Student: Which surface of the target does this nanobody cover? The target is a BrnT family toxin from Pseudomonadota, possibly just one domain of it.
Target sequence: MRSSGFDWDAGNWPKCGKHGVSRQDIEALFDSVVTIVPAPERMRNEVRYIAVGANADQRNILVVFTFRQGGEGRAPLIRPISARYMREKERRYLEEEIARSQNR
Starting nanobody: QVQLQESGGGLVQAGGSLRLSCTASGRTLSLYIVGWFRQAPGKEREFVATVIWGTGVTDYADSVKGRFTISRDNAKNTVYLQMNSLKPEDTAVYYCAALDIRFSLKREYFDYWGQGTQVTVSS

Predicted structure:
Amino acid sequence: MRSSGFDWDAGNWPKCGKHGVSRQDIEALFDSVVTIVPAPERMRNEVRYIAVGANADQRNILVVFTFRQGGEGRAPLIRPISARYMREKERRYLEEEIARSQNR
Amino acid sequence: QVQLQESGGGLVQAGGSLRLSCTASGRTLSLYIVGWFRQAPGKEREFVATVIWGTGVTDYADSVKGRFTISRDNAKNTVYLQMNSLKPEDTAVYYCAALDIRFSLKREYFDYWGQGTQVTVSS
Repeated sequence: MRSSGFDWDAGNWPKCGKHGVSRQDIEALFDSVVTIVPAPERMRNEVRYIAVGANADQRNILVVFTFRQGGEGRAPLIRPISARYMREKERRYLEEEIARSQNR
Repeated sequence: QVQLQESGGGLVQAGGSLRLSCTASGRTLSLYIVGWFRQAPGKEREFVATVIWGTGVTDYADSVKGRFTISRDNAKNTVYLQMNSLKPEDTAVYYCAALDIRFSLKREYFDYWGQGTQVTVSS
């Protein structure tokens, strides 16, 4: 599947960028090589994912996102929820999820 | 890892309906995009419909939108393609396919494929 774009509105922007990751870096992440894992929430109405990759400055960023229906004639949209530069906690979670996926 | 088996193909008259099923085994589909592709003789395989399993978000080729509906049943680990208002140009082998989203979101990276089921629409 290839997404046709992004779903931005007042509900997620500028909130998604509050930790200093630009909207442009968030969008560019999904054009590059990314790793995607499930988000670590236990109880919620909406399934979320975490995408991780490097920005143009080779810093790792982490974007929590979901998908939205793209409307008539369009592929699904990516809805970013939050973005930040990766910290040790997030790196550890990502490593564990990658290991779990490789072990079946 | 994931194995896919299609069923439900057959011969149907133009204007008719069929429902295809694709049952997965080996793994649950919660982190997959699952969909249908088709290939008519002498043509390249083409996208028909997908569903992002975790969210339920769907996508359709323009040629089938409004006529085909993709859906899923979590309990049965099964995806369906309801095909209505069938036309002779819908004649093809239909393939179920799955993409593990942990590695890519791009359509060209569907890694798991079923054997295909023939759909023939007569005039």

Tutor: Mostly a greasy patch on the target's strands, built around Ile36, Pro38, Tyr49 and Phe67, plus a neighboring loop that includes Gln69, Gly73, Ala75 and Pro76. The nanobody reaches it with its three variable loops, CDR1, CDR2 and CDR3. In CDR1, Leu31 lies against Pro38 and Tyr49. In CDR2, Ile52, Thr55 and Val57 meet Phe67, while Thr58 hydrogen-bonds to Gln69. In CDR3, Ile101 touches Tyr49, and Leu105 reaches Ile36 and Phe67. Residues are numbered straight along each chain.

Student: Are these measured facts?

Tutor: No. The structures are modelled, and each verdict comes from how a structure prediction model rates the interface, not from a lab experiment. Whether any of these designs binds is unknown.

Student: Take the starting design as the baseline. Does combining threonine 55 to isoleucine, isoleucine 101 to valine and leucine 105 to tyrosine make it a weaker predicted binder?

Tutor: Yes, much weaker by prediction, so the baseline stays. Thr55 touches the target's Tyr49 and Phe67, Ile101 touches Tyr49, and Leu105 sits on Ile36 and Phe67 with a backbone bond to Met1. The model finds no reliable pose for the variant, so the new contacts can't be read. Tyrosine is bulkier and more polar than leucine, which may suit a greasy spot poorly, but three mutations changed together and none can be singled out.

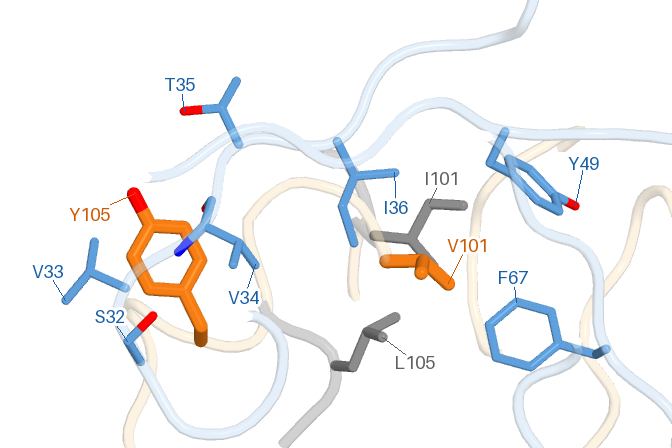
Leucine 105 to tyrosine and isoleucine 101 to valine, laid onto the earlier pose near target residues Ile36, Tyr49 and Phe67, with old side chains gray, new ones orange and the target blue. Throughout, dashed lines are the polar contacts of just the one model drawn; the text counts only contacts that most of the models share.

Student: Can you tell me whether the variant with serine 30 to glutamate, threonine 58 to histidine and leucine 105 to isoleucine loses or gains predicted affinity against the baseline?

Tutor: It gains, plainly, in the predictions, and becomes the new baseline. In CDR1, Ser30 only grazed Tyr49, whereas Glu30 forms a salt bridge with the target's Arg104. In CDR2, His58 keeps both hydrogen bonds to Gln69 and adds side-chain contact. In CDR3, Ile105 gives up Met1, Ile36 and Phe67 for Phe30 and Ile78. The opposite charges at Glu30 and Arg104 probably help, though the credit can't be divided among the three.

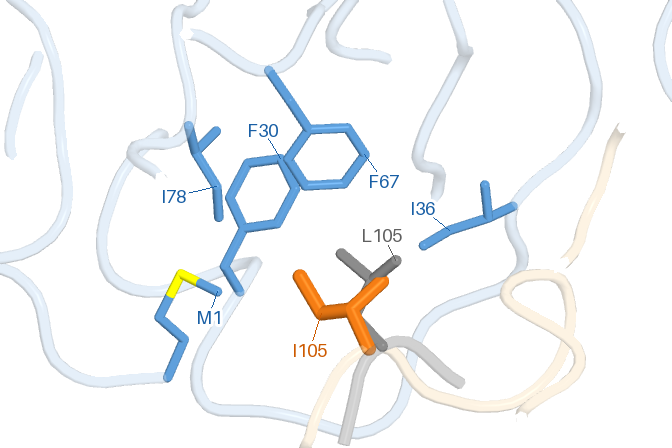
Leucine 105 to isoleucine, shown with target residues Met1, Phe30, Ile36, Phe67 and Ile78.

Student: Does threonine 55 to valine, with valine 57 to proline and isoleucine 101 to arginine, give the target a stronger predicted partner than the baseline?

Tutor: No, a far weaker one by prediction, and the baseline is kept. Thr55 now touches Phe67, Val57 runs along Phe67, Arg68, Gln69 and Pro76, and Ile101 meets Tyr49. No trustworthy pose emerges for the variant. Proline restricts the backbone, and arginine puts a charge where a greasy side chain met Tyr49; either could hurt, and the test can't separate them.

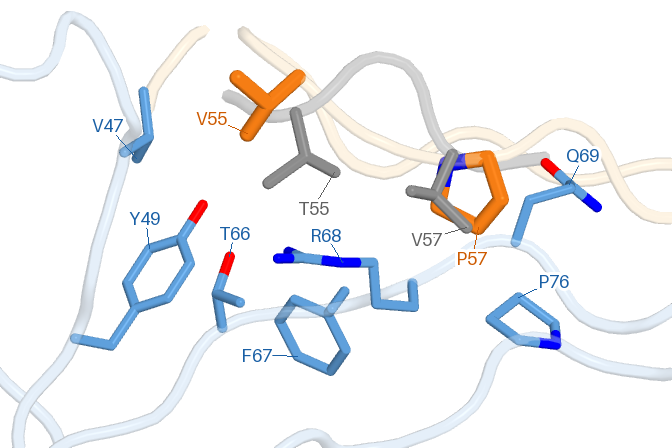
Valine 57 to proline and threonine 55 to valine, laid onto the earlier pose near target residues Tyr49, Phe67, Arg68, Gln69 and Pro76.

Student: Does threonine 55 to methionine, on its own, make the baseline a weaker predicted binder?

Tutor: Yes, much weaker in the predictions, so it is not adopted. Here the loss belongs to one mutation. Thr55 is a small, polar residue resting on Phe67; methionine is longer and has no hydroxyl. The model can't place the variant confidently, so how the contact fails is not visible. A plausible reading is that this spot has little room for a longer side chain.

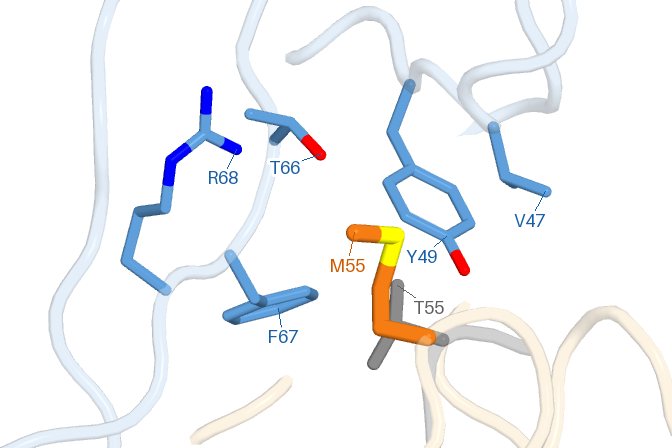
Threonine 55 to methionine, with target residues Val47, Tyr49, Thr66, Phe67 and Arg68.

Student: And threonine 55 to isoleucine alone: does it lose or gain predicted affinity?

Tutor: It loses a great deal, by prediction, and the baseline stands. Isoleucine is branched like threonine but larger and without the hydroxyl. Again no dependable pose is available to show what happens to the Phe67 contact. Since both greasy replacements fail alone, the position seems to want something small and polar. The same mutation was in the first variant, so it may have contributed to that drop.

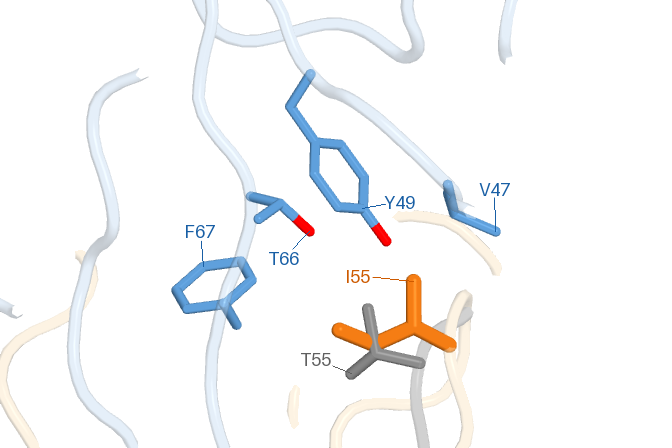
Threonine 55 to isoleucine, with target residues Val47, Tyr49, Thr66 and Phe67.

Student: Would threonine 55 to asparagine, isoleucine 105 to valine and lysine 106 to leucine together give a stronger predicted partner?

Tutor: No, a much weaker one in the predictions; the baseline is unchanged. Ile105 sits against Phe30 and Ile78, and its neighbor Lys106 lies near the target's Asp31. Leucine removes a positive charge beside that negative one, and valine is slightly smaller than isoleucine. Either might cost something, as might asparagine at 55, but the pose is too uncertain to assign blame.

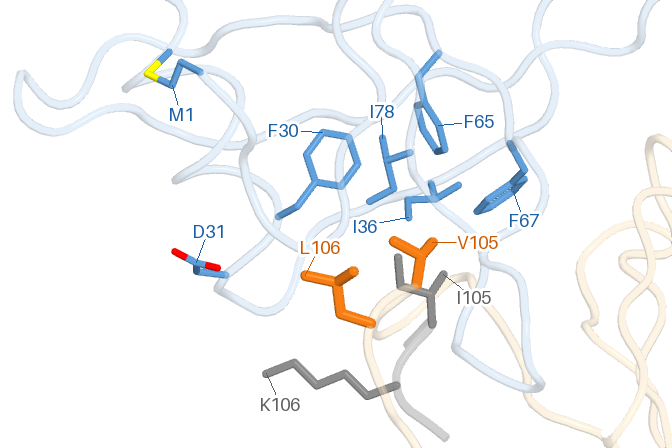
Isoleucine 105 to valine and lysine 106 to leucine, with target residues Phe30, Asp31, Ile36, Phe67 and Ile78.

Student: Does the variant with glutamate 30 to serine, glycine 54 to alanine and tyrosine 109 to arginine bind more weakly in the model?

Tutor: Yes, it is predicted to be far weaker, and it is dropped. Serine can't replace Glu30's salt bridge with Arg104, which is a likely part of the loss. Gly54, in CDR2, only grazes Val47 and Tyr49, and Tyr109 has no lasting contact with the target. With no firm pose and three changes, the shares remain unknown.

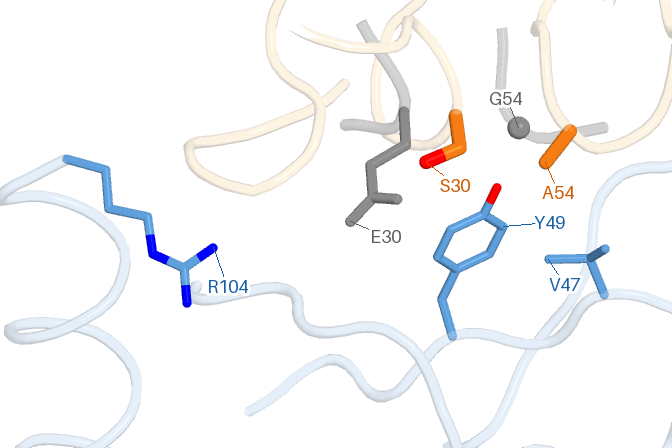
Glycine 54 to alanine and glutamate 30 to serine, with target residues Val47, Tyr49 and Arg104.

Student: What about glutamate 30 to tryptophan alone: a loss or a gain in predicted affinity?

Tutor: A plain loss, by prediction, so Glu30 stays. This variant does have a readable pose: Trp30 rests on Val47, but the salt bridge with Arg104 is gone. The new greasy contact apparently doesn't repay the lost charge pairing.

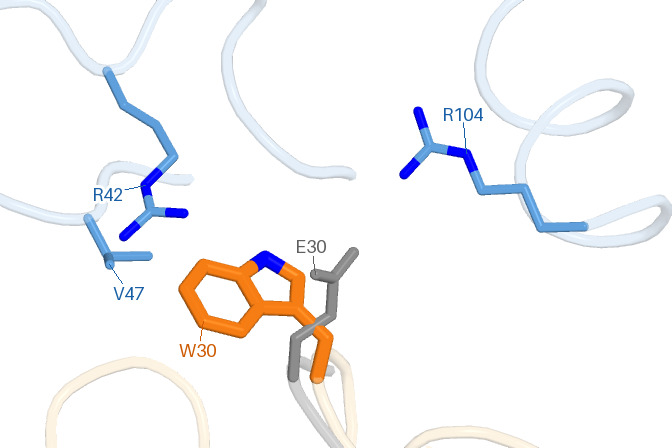
Glutamate 30 to tryptophan, with target residues Arg42, Val47 and Arg104.

Student: Is the combination of leucine 31 to tyrosine, histidine 58 to isoleucine and isoleucine 105 to methionine a stronger predicted partner?

Tutor: No, a weaker one according to the predictions, and it is not carried forward. Tyr31 keeps Pro38 and Tyr49. Ile58 keeps only the backbone hydrogen bond to Gln69, since its side chain can't form one. Met105 loses steady contact with Phe30 and Ile78. The losses at 58 and 105 are the likelier causes, but they can't be ranked.

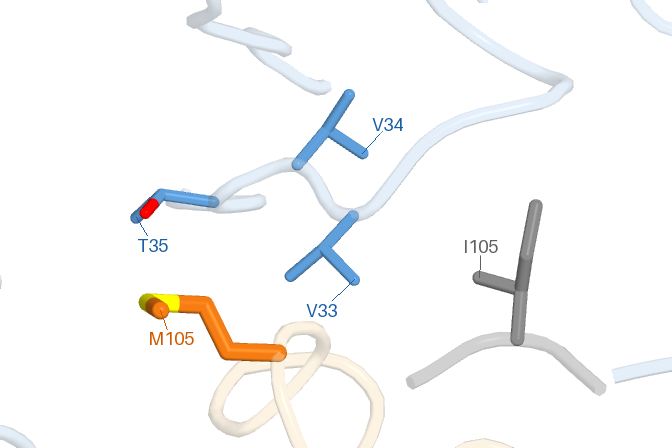
Isoleucine 105 to methionine, with the old binder laid onto the new pose near target residues Val33, Val34 and Thr35.

Student: Does leucine 31 to methionine make the baseline a weaker predicted binder?

Tutor: No, a plainly stronger one by prediction, and it becomes the baseline. Leu31 touched Pro38 and Tyr49; Met31 keeps both and adds Ile36 and Val37. Elsewhere, the binder's Arg102 gains a backbone-to-backbone hydrogen bond with Ile36. Methionine's long, flexible, greasy side chain probably covers more of this greasy strand.

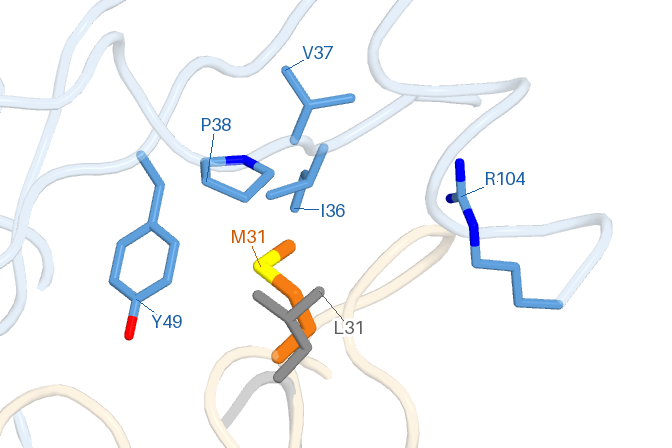
Leucine 31 to methionine, with target residues Ile36, Val37, Pro38, Tyr49 and Arg104.

Student: With Met31 in place, does aspartate 59 to valine lose or gain predicted affinity?

Tutor: It loses, plainly, in the predictions, so Asp59 stays. At this CDR2 position, Val59 keeps Pro76 and even adds Arg74. Next door, however, His58 loses its side-chain hydrogen bond to Gln69. That lost polar contact may outweigh the added greasy one.

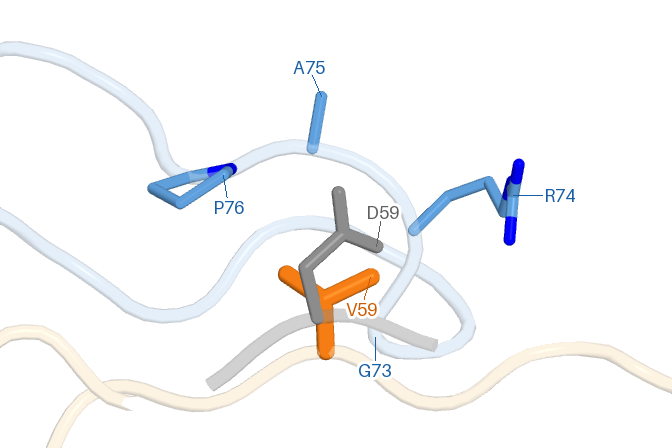
Aspartate 59 to valine, with target residues Gly73, Arg74, Ala75 and Pro76.

Student: Do glutamate 30 to phenylalanine, isoleucine 52 to valine and aspartate 59 to asparagine together give a stronger predicted partner?

Tutor: Yes, plainly stronger by prediction, and all three carry forward. Glu30 was by now only grazing Tyr49, its salt bridge no longer present, so there was less to lose. Phe30 covers Pro38, Val47 and Tyr49, a good match for a greasy, aromatic side chain. Val52 keeps Phe67 and Pro76. Asn59 moves from Pro76 to Arg74, where the binder's Phe47 and Thr50 also gain contacts, although Val57 loses Pro76. The three can't be credited separately here.

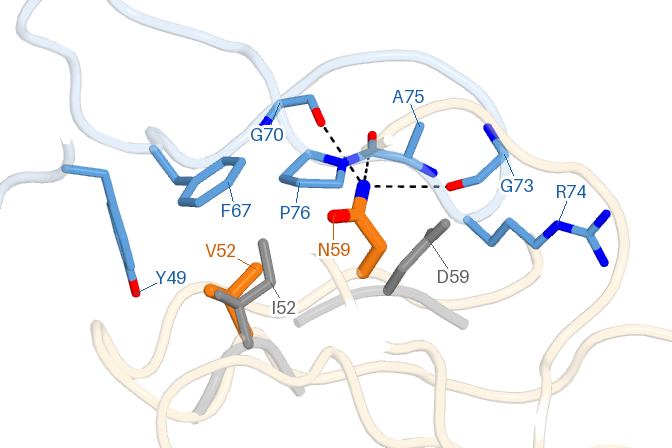
Aspartate 59 to asparagine and isoleucine 52 to valine, with target residues Tyr49, Phe67, Arg74 and Pro76.

Student: Does returning asparagine 59 to aspartate weaken this baseline in the predictions?

Tutor: Yes, by a large predicted margin, so Asn59 is kept. Asp59 actually gains hydrogen bonds to the backbone of Gly70 and Gly71. But Phe47 and Thr50 lose their contacts with Arg74, His58 loses its backbone bond to Gln69, and the binder's Asp62 ends up near the target's Glu72. Those like charges should repel. Asparagine therefore matters in this context, even though earlier baselines carried aspartate.

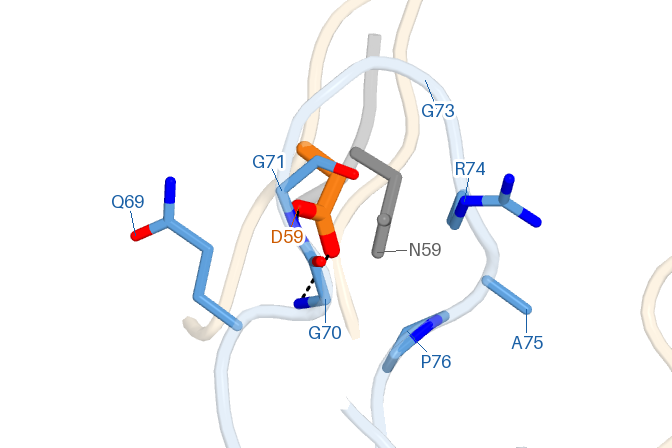
Asparagine 59 to aspartate, with target residues Gln69, Gly70, Gly71, Gly73 and Arg74.

Student: Does valine 52 to leucine alone lose or gain predicted affinity?

Tutor: It loses, plainly, by prediction, and Val52 remains. Leu52 keeps Phe67 but drops Pro76, and Ile101 loses Tyr49; Asn59's new contact with Gly73 doesn't make up for it. All the side chains tried here are greasy, so shape is the likelier issue: valine and the original isoleucine branch close to the backbone, and leucine branches farther out.

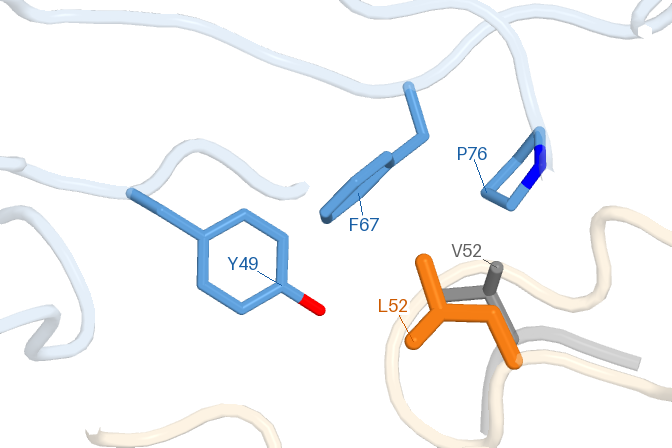
Valine 52 to leucine, with target residues Tyr49, Phe67 and Pro76.

Student: If valine 52 to leucine is joined by valine 57 to isoleucine and isoleucine 105 to tyrosine, is the result a stronger predicted partner?

Tutor: No, a far weaker one in the model, and the baseline holds. Ile105 now nestles among Phe30, Ile36, Phe65, Phe67 and Ile78, a thoroughly greasy setting where tyrosine's bulk and hydroxyl may fit badly. Leucine 52 already costs something alone. The remaining loss can't be split between 57 and 105, because the pose is unreliable.

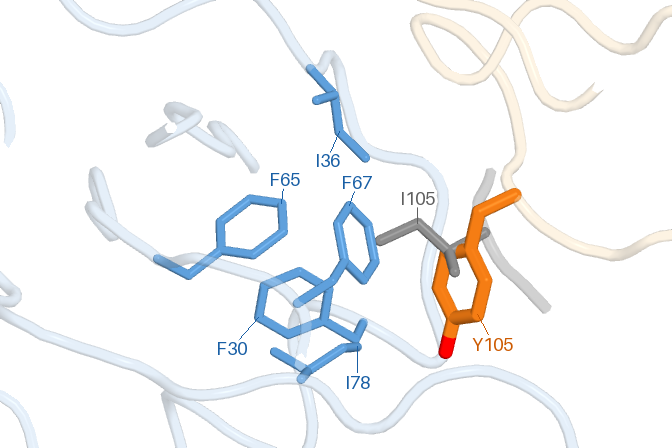
Isoleucine 105 to tyrosine, with target residues Phe30, Ile36, Phe65, Phe67 and Ile78.

Student: Do glycine 54 to phenylalanine, glycine 56 to glutamine and valine 57 to asparagine make a weaker predicted binder?

Tutor: Yes, much weaker by prediction, so none is adopted. The two glycines only graze the target, at Val47, Tyr49 and Gln69, while Val57 lies along Phe67, Arg68 and Gln69. Large side chains replacing glycines could crowd the CDR2 loop, and asparagine is less greasy than valine. Without a settled pose, that remains a guess about the group.

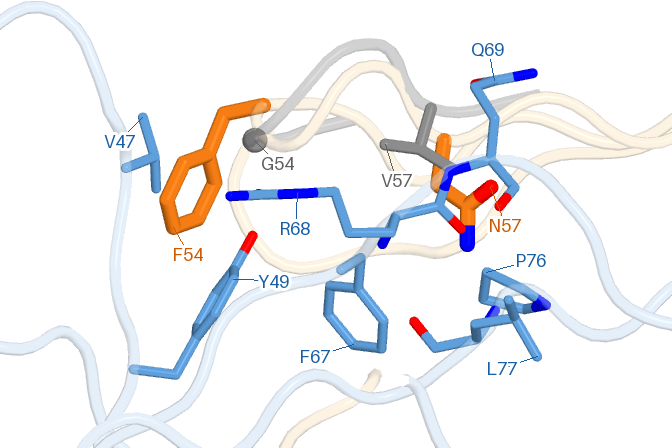
Valine 57 to asparagine and glycine 54 to phenylalanine, laid onto the earlier pose near target residues Val47, Tyr49, Phe67, Arg68 and Gln69.

Student: Which design is best overall, and how does it compare with the start?

Tutor: The baseline with Phe30, Met31, Val52, His58, Asn59 and Ile105. It is predicted to be far stronger than the starting design, with a confidently modelled interface.
Final nanobody: QVQLQESGGGLVQAGGSLRLSCTASGRTLFMYIVGWFRQAPGKEREFVATVVWGTGVHNYADSVKGRFTISRDNAKNTVYLQMNSLKPEDTAVYYCAALDIRFSIKREYFDYWGQGTQVTVSS

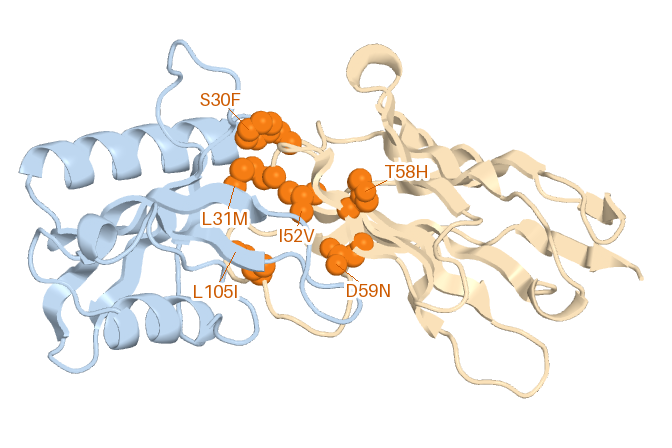
The whole final complex, target pale blue and binder pale orange, with side chains that differ from the start as orange spheres.

Student: So what does this target want from a binder?

Tutor: The predictions favor greasy side chains over the strand patch, with polar ones at its edge. In CDR1, methionine at 31 has the clearest support, and phenylalanine at 30 looks useful, though it arrived with other mutations. In CDR2, keep threonine at 55, where every replacement tried fails, two of them alone. Prefer valine to leucine at 52, and asparagine to aspartate at 59 in the final context. Histidine at 58 suits Gln69, and valine at 57 is best left alone, though both rest on combined tests. In CDR3, isoleucine at 105 fills the greasy pocket, and Lys106 forms a salt bridge with Asp31; support for both is also indirect. Avoid bulk at 55, be wary of it at Gly54 and Gly56, and don't bring negative charge near Glu72. A new contact isn't enough if it costs the neighbors theirs.